Nanobody mutants against the EthD protein

The target is the ethyl tert-butyl ether degradation protein EthD from Stenotrophomonas chelatiphaga.

Target sequence: MLVSYAGRLGDRFDREYYMTRHIPMVEEAWMPLGLQSTDVLFSANGDQEIAAVCLCKFKTEGAMHAALSAPETVAIMSDIERFTDIAPTRRILAGP

Starting nanobody, numbered sequentially along the chain: EVQLVESGGGLVQAGGSLRLSCVASGITLSDLLLAWYRQPPGNERDWVATIFLDSTNYADSVKGRFTVSRDNAKNTLYLQMNSLEPEDTATYYCWDLFNNIWGQGTLVTVSS

The predicted pose of the binder on its target:
């Protein structure tokens, strides 16, 4: 699953909170449910097209569906407002 | 504008059944993370059920009695509630977790 935060001029995105609080929360909740890795990238030059992306890799598509519907996921989604006002977009991607 | 509107609440006797509906406008429900919550009188909102695609989860207190489902053609989320108990009395809300949008709620009262 690819999570994207599309940046606009002046949009809040707290990178330190994201890396030190939010991502650890996601890993703690979802690794027992089949999450394998979280790969985070930020805009290299401060270009505001994309503030951040996270590639969340799951063992299977079924594990991803189960993780998203798990009760632990409520806390993950409720935490977004603590680091950004940007509404994320999510895309389901398949490997080769 | 995106809106979620719950309906189907009412007064029901213990052991009875109700089906709640949550109709979406301005957004397509088919690939969203959706939940039912309930707020008993004088209490905090409690999680009831979650659905993402074909995956569902339920609070222990409702497992086997409640079923969450989605009709993509009608853009509607459902909660089928069976074997209702007085403890199920609450205002029931649908929630789009991806977009952080709540419905206004529908009241369910279960009498003994």
């Amino acid at each position: 699953m690819l999570v994207s935060y599309a940046g606009r001029l002046g949009d809040r995105f707290d990178r330190e909170y994201y890396m030190t609080r939010h991502i650890p929360m996601v890993e703690e909740a979802w690794m027992p449910l089949g999450l394998q890795s979280t790969d985070v990238l930020f805009s290299a030059n401060g270009d505001q097209e994309i503030a951040a992306v996270c590639l969340c890799k799951f063992k299977t598509e079924g594990a991803m569906h189960a993780a998203l519907s798990a009760p632990e996921t409520v806390a993950i989604m409720s935490d977004i407002e603590r680091f950004t006002d940007i509404a994320p977009t999510r895309r389901i991607l398949a490997g080769p | 504008e995106v809106q979620l509107v719950e309906s189907g609440g009412g007064l029901v006797q213990a052991g009875g059944s109700l089906r709640l509906s949550c109709v979406a406008s301005g957004i397509t429900l088919s690939d969203l993370l959706l939940a039912w919550y309930r707020q008993p009188p004088g209490n905090e909102r409690d999680w009831v059920a979650t659905i993402f695609l074909d995956s569902t989860n339920y609070a222990d207190s409702v497992k086997g009695r409640f079923t969450v489902s989605r009709d993509n053609a009608k853009n509607t989320l459902y909660l089928q509630m069976n074997s209702l108990e007085p403890e199920d009395t609450a205002t029931y809300y649908c929630w789009d977790l991806f977009n952080n949008i709540w419905g206004q709620g529908t009241l369910v009262t279960v009498s003994s």

All structures and binding outcomes here come from computation, and none has been measured.

Problem: What does p.Asn57Val, in the binder's CDR2 loop, do to the starting design?

Solution: Computed binding goes down. Valine trades a hydrogen-bonding amide for a branched hydrocarbon, but neither version docks reliably, so no particular contact can be blamed. The starting design remains the parent, the design that each new mutant is built on and compared with.

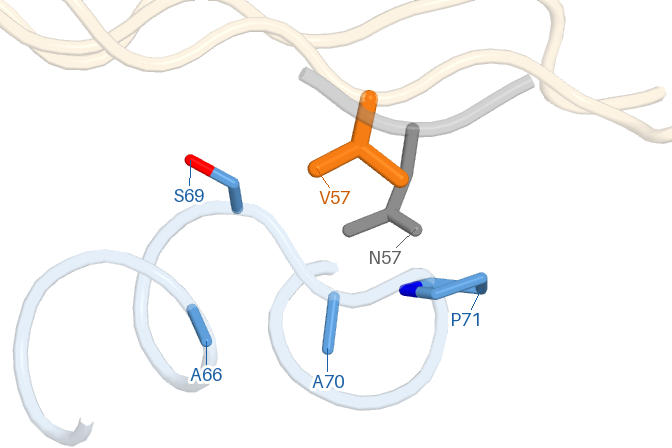
The site of p.Asn57Val with target Ser69, Ala70 and Pro71, showing the old side chain in gray, the new one in orange and target residues in blue. Here and below, any dashes link polar atoms that lie close in one sampled model; the text goes by what most predictions agree on, which may be fewer bonds.

Problem: How does the binder respond to p.Leu33Gly in CDR1?

Solution: The mutant is predicted to bind more weakly. Glycine removes a hydrophobic side chain and loosens the backbone. Either change could matter, but placement on the target is uncertain before and after.

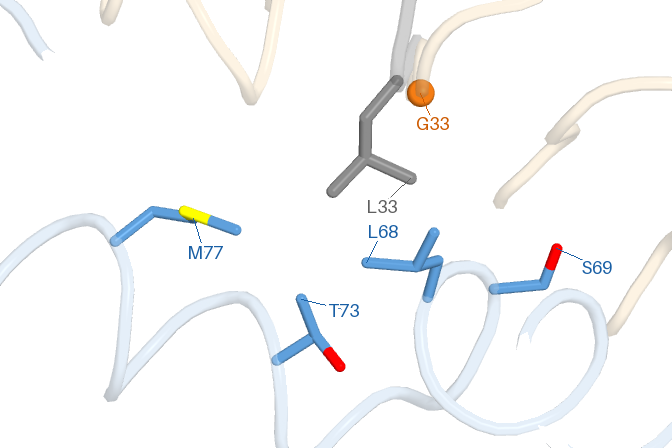
A close-up of p.Leu33Gly with target Leu68, Ser69, Thr73 and Met77.

Problem: What follows from p.Leu97Ser in CDR3?

Solution: Here computed binding goes down. A small polar side chain offers less nonpolar surface to bury than leucine, although without a dependable complex for either design, that explanation is a guess.

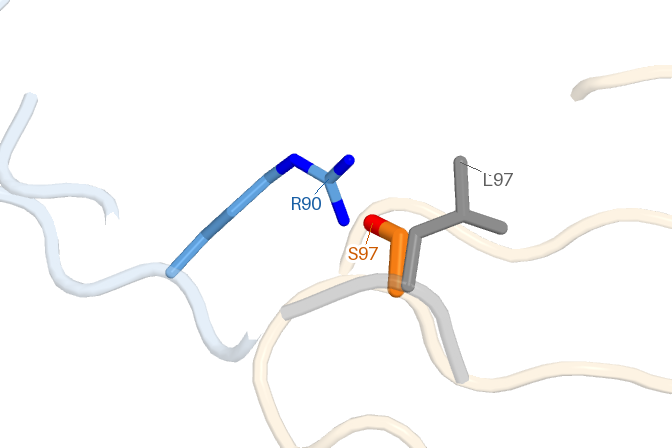
The p.Leu97Ser site and target Arg90, with the old binder superimposed on the new pose.

Problem: What is the effect of p.Phe98Tyr, also in CDR3?

Solution: Weaker binding is predicted. Tyrosine keeps the ring and adds a hydroxyl, which is costly to bury without a partner. The modelled poses are too uncertain to show whether that happens.

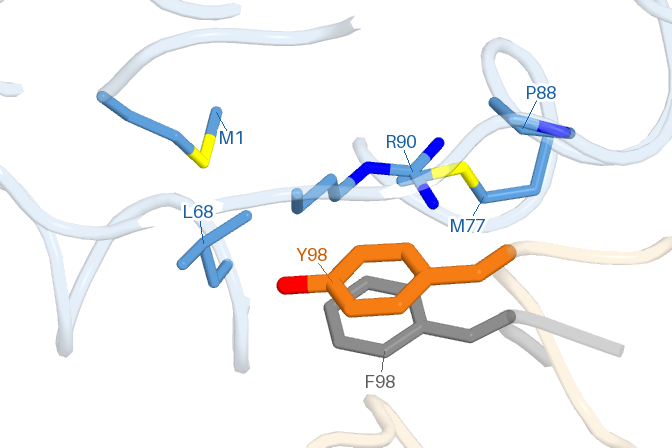
A view of p.Phe98Tyr with target Leu68, Met77, Pro88 and Arg90.

Problem: How does p.Phe52Leu in CDR2 compare with the parent?

Solution: It is predicted to bind more weakly. Leucine is still hydrophobic but lacks a flat aromatic face. Like the parent, the mutant has no well-defined position on the target, so contacts offer no explanation.

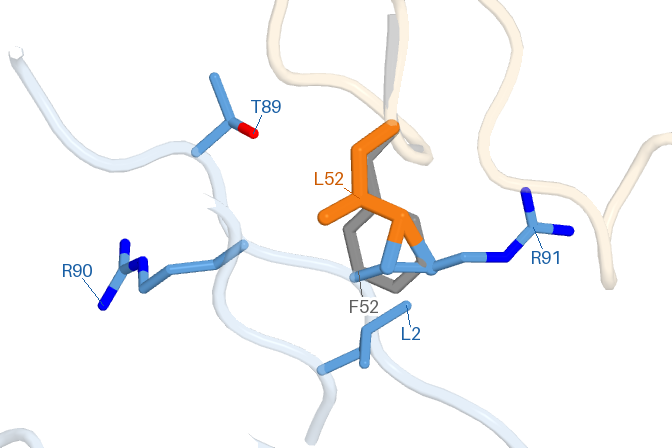
The p.Phe52Leu site with target Thr89, Arg90 and Arg91, the old binder overlaid on the new pose.

Problem: What about p.Phe52Val at the same position?

Solution: Computed binding goes down, and docking stays uncertain. Two aliphatic replacements have now fallen short of phenylalanine, which suggests that hydrophobicity alone is not what this position needs.

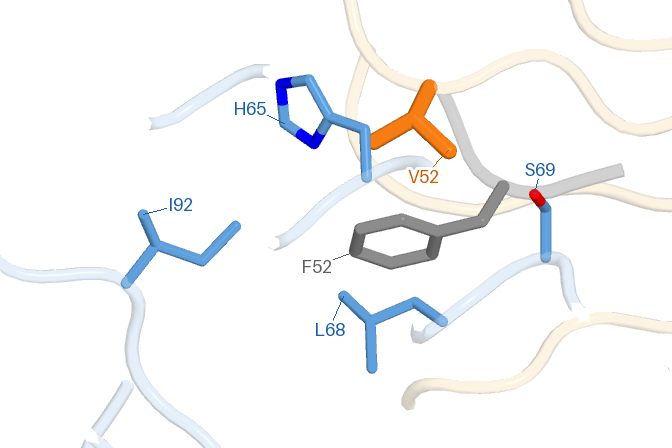
A close-up of p.Phe52Val with target His65, Leu68, Ser69 and Ile92.

Problem: What does p.Leu33Ile do in CDR1?

Solution: The prediction is for weaker binding. Isoleucine matches leucine in size but branches closer to the backbone, so shape may matter here. With neither design placed reliably, this cannot be traced to a contact.

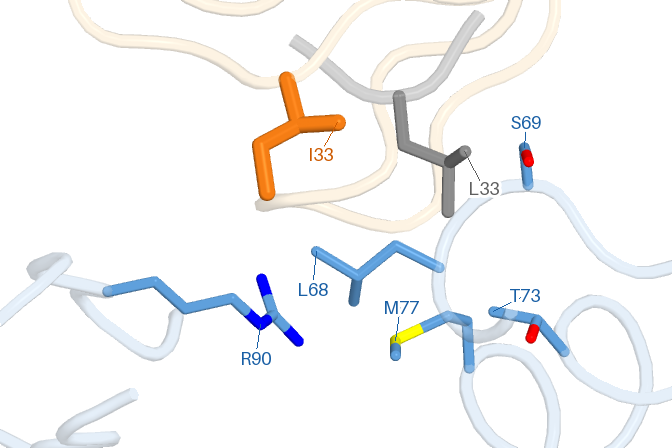
The p.Leu33Ile site with target Leu68, Ser69, Thr73 and Met77.

Problem: How does p.Phe52Tyr in CDR2 fare?

Solution: Computed binding goes up. Where the parent has no trustworthy pose, the mutant settles with Tyr52 against His65 and Leu68, in a helical part of the target. A ring with a polar tip plausibly suits this pairing of a polar ring and a hydrophobic side chain, though no hydrogen bond from the hydroxyl is identified. This mutant becomes the parent.

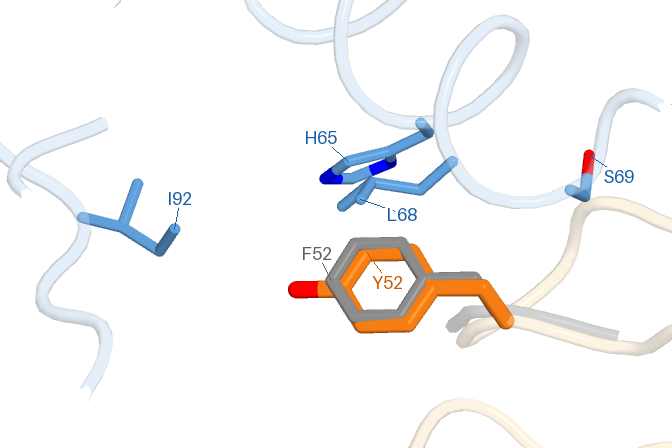
A view of p.Phe52Tyr with target His65, Leu68, Ser69 and Ile92.

Problem: With Tyr52 in place, what comes of p.Asp54Pro in CDR2?

Solution: The mutant is predicted to bind much more weakly. Asp54 only grazes target His65, yet with proline the whole binder loses its defined placement. Proline restricts the backbone and removes a charge, so it may disturb the loop that presents Tyr52.

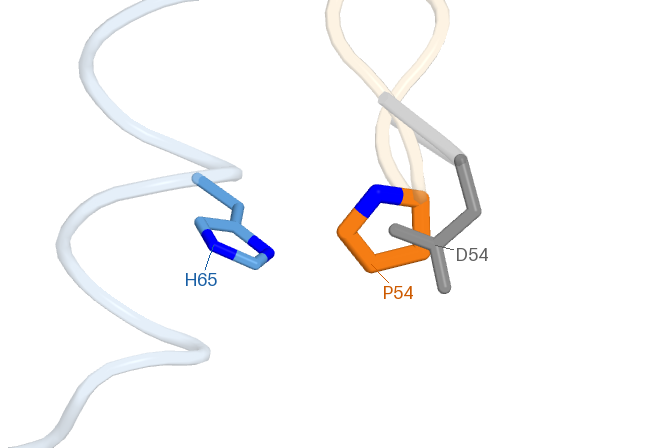
The p.Asp54Pro site and target His65, with the mutant superimposed on the parent's pose.

Problem: What does p.Phe98Tyr in CDR3 do on this parent?

Solution: Computed binding goes down sharply. Phe98 lies against target Leu68, Met77 and Arg90, whereas the mutant no longer docks convincingly. A hydroxyl may be crowded or left without a partner in this largely nonpolar patch, which would fit the decline on both backgrounds.

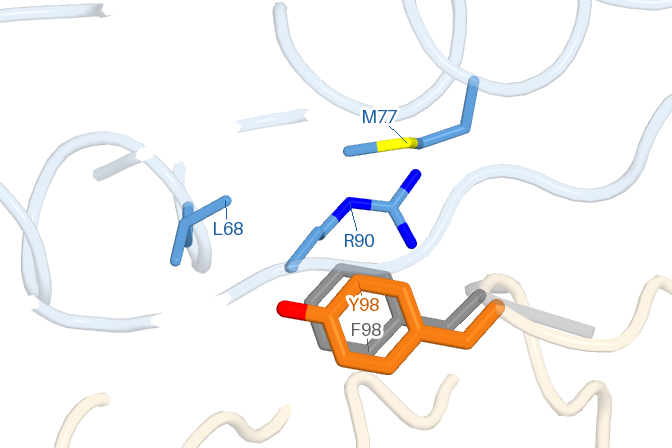
The p.Phe98Tyr site with target Leu68, Met77 and Arg90, the mutant overlaid on the parent's pose.

Problem: What is the result of p.Leu53Tyr in CDR2?

Solution: Tighter binding is predicted. Both leucine and tyrosine rest on target His65, while elsewhere the binder's Tyr37 loses contact with target Val74. An aromatic face may meet the histidine ring better than leucine does, but the contacts alone do not explain the gain. The mutation is carried forward.

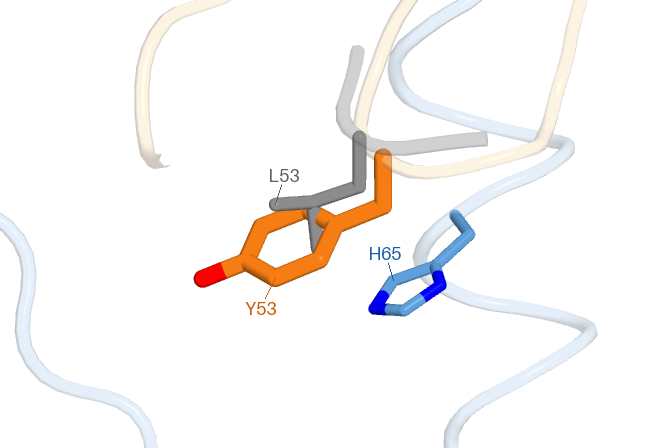
A close-up of p.Leu53Tyr with target His65.

Problem: How does p.Thr50Ile in CDR2 affect the design?

Solution: Computed binding goes up. Threonine sits against target Ser69, and isoleucine keeps that contact while also reaching Pro71. Replacing a hydroxyl with extra hydrocarbon probably suits the nonpolar proline ring. Ile50 joins Tyr52 and Tyr53 in the parent.

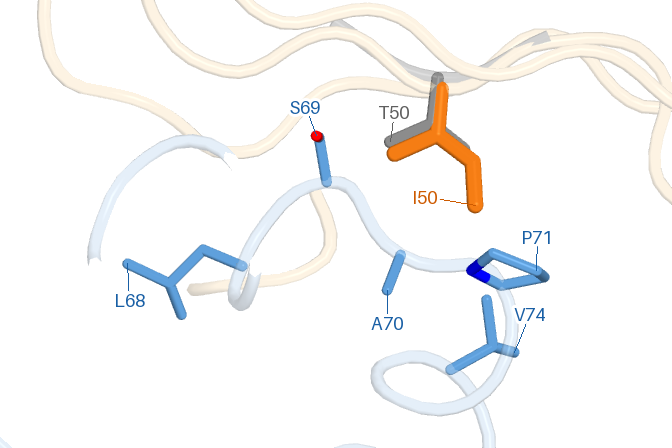
A view of p.Thr50Ile with target Leu68, Ser69, Pro71 and Val74.

Problem: What happens with p.Trp95Val in CDR3?

Solution: This mutant is predicted to bind more tightly. Trp95 leans on target Val74, whereas valine makes no consistent contact with the target. The binder's Leu97 also leaves Val74, and its Asn57 loses a hydrogen bond to target Ser69, although one to that residue's backbone is present afterward. These losses do not explain the gain; perhaps removing a bulky ring lets the rest of the binder sit more comfortably. Val95 is kept in the parent.

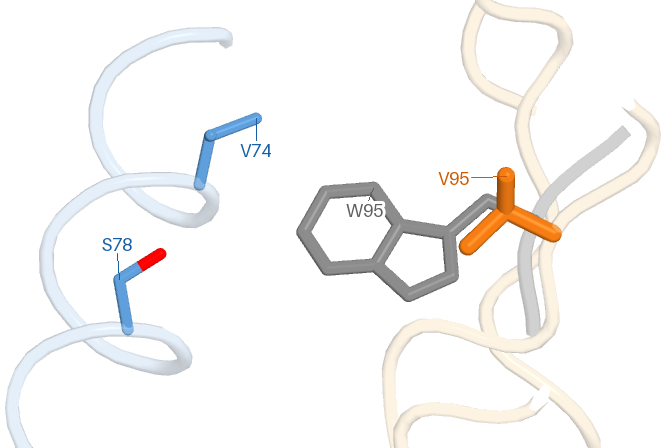
The p.Trp95Val site with target Val74 and Ser78.

Problem: How does p.Ser55Tyr in CDR2 turn out?

Solution: Computed binding goes down by a wide margin. Serine touches target His65, and tyrosine touches both His65 and Ala66, so a broader contact is not necessarily a better one. With the binder's Tyr52 and Tyr53 already around His65, another large ring may crowd the loop.

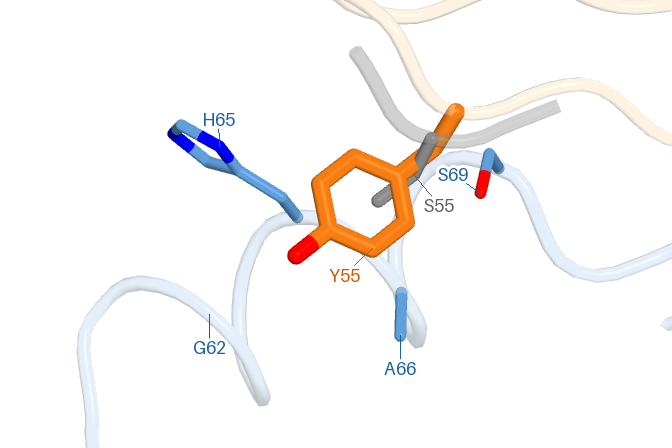
A close-up of p.Ser55Tyr with target Gly62, His65, Ala66 and Ser69.

Problem: What does p.Tyr52Ser do in CDR2?

Solution: Much weaker binding is predicted. Serine still touches target His65 and Leu68, as tyrosine does, and even adds a hydrogen bond to His65. That bond apparently cannot make up for the broad surface of the ring.

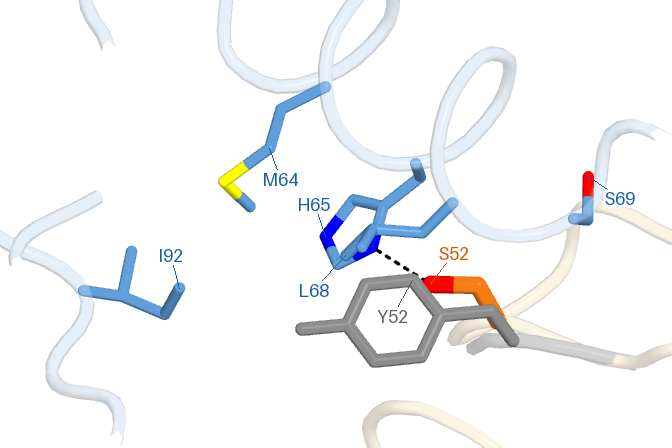
A view of p.Tyr52Ser with target Met64, His65, Leu68 and Ser69.

Problem: What is the outcome of p.Leu33Tyr in CDR1?

Solution: Computed binding goes down steeply. Leu33 brushes target Leu68, Ser69, Thr73 and Met77, but with tyrosine the binder has no reliable placement. Together with the glycine and isoleucine results, this suggests a space that fits leucine's size and shape, however light its contacts.

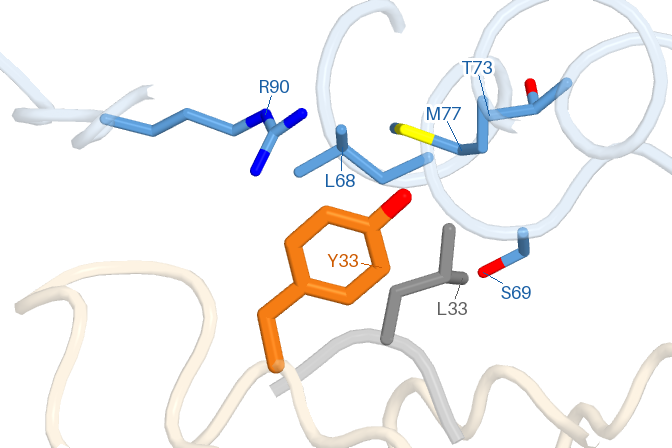
The p.Leu33Tyr site with target Leu68, Ser69, Thr73 and Met77.

Problem: How does the design respond to p.Tyr52Lys in CDR2?

Solution: It is predicted to bind far more weakly. The tyrosine's packing against target His65 and Leu68 gives way to an uncertain pose. Lysine is long but flexible and charged, and is probably a poor substitute for a rigid ring beside a leucine.

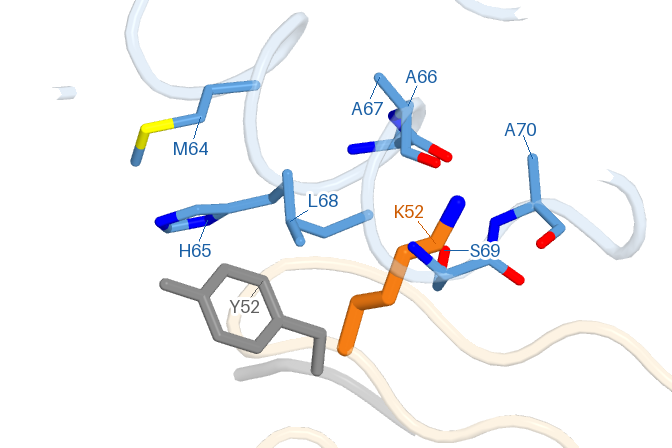
The p.Tyr52Lys site with target His65, Leu68 and Ser69, the mutant superimposed on the parent's pose.

Problem: What does p.Tyr52Val do in CDR2?

Solution: There is a large drop in computed binding, and the mutant cannot be placed with confidence. Valine is likely too short to cover target His65 and Leu68 as tyrosine does. Since phenylalanine also trails tyrosine, the position seems to favor ring and hydroxyl together.

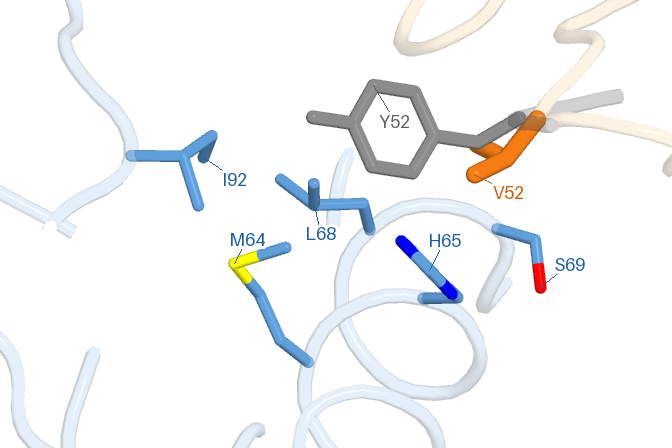
A close-up of p.Tyr52Val with target Met64, His65, Leu68 and Ser69.

The best design overall is p.Thr50Ile + p.Phe52Tyr + p.Leu53Tyr + p.Trp95Val. It is predicted to bind far more tightly than the starting nanobody, and its modelled interface is well defined.

Final sequence: EVQLVESGGGLVQAGGSLRLSCVASGITLSDLLLAWYRQPPGNERDWVAIIYYDSTNYADSVKGRFTVSRDNAKNTLYLQMNSLEPEDTATYYCVDLFNNIWGQGTLVTVSS

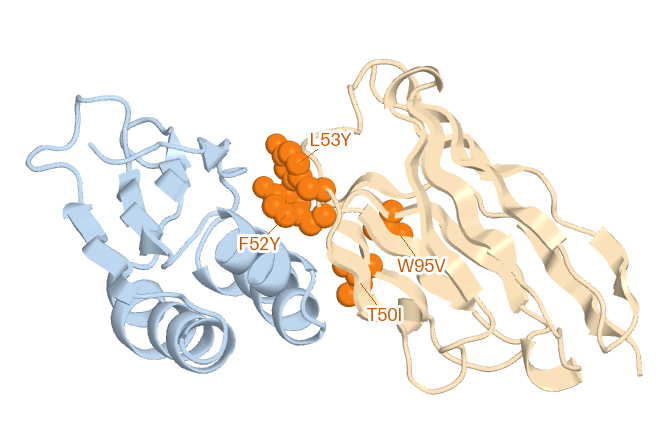
The whole final complex, with the target in pale blue, the binder in pale orange and side chains that differ from the start as orange spheres.

What does this target want from a binder? The predictions favor a CDR2 loop fitted to its helical surface around His65, Leu68 and Ser69. On the binder, that means tyrosine at 52 against target His65 and Leu68, with another tyrosine at 53 and a small serine at 55, both on His65. Hydrophobic isoleucine is favored at 50, where it rests on target Ser69; its reach to Pro71 does not persist in the final model. The binder's Asn57 hydrogen-bonds to the backbone of target Ser69 and lies against Pro71.

Outside CDR2, the binder's Phe98 sets an unsubstituted ring against target Leu68, Met77 and Arg90. Its framework residue Trp47, which is never varied, covers target Pro71 and Val74. The predictions also prefer leucine at binder position 33 and valine over tryptophan at 95.

They argue against nonaromatic residues at 52, proline at 54, and tyrosine at 33, 55 or 98. Valine at 57 and serine at 97 are also disfavored, though only on the uncertainly docked starting design. Throughout, computed binding appears to depend more on how well a side chain fits than on how many target residues it touches.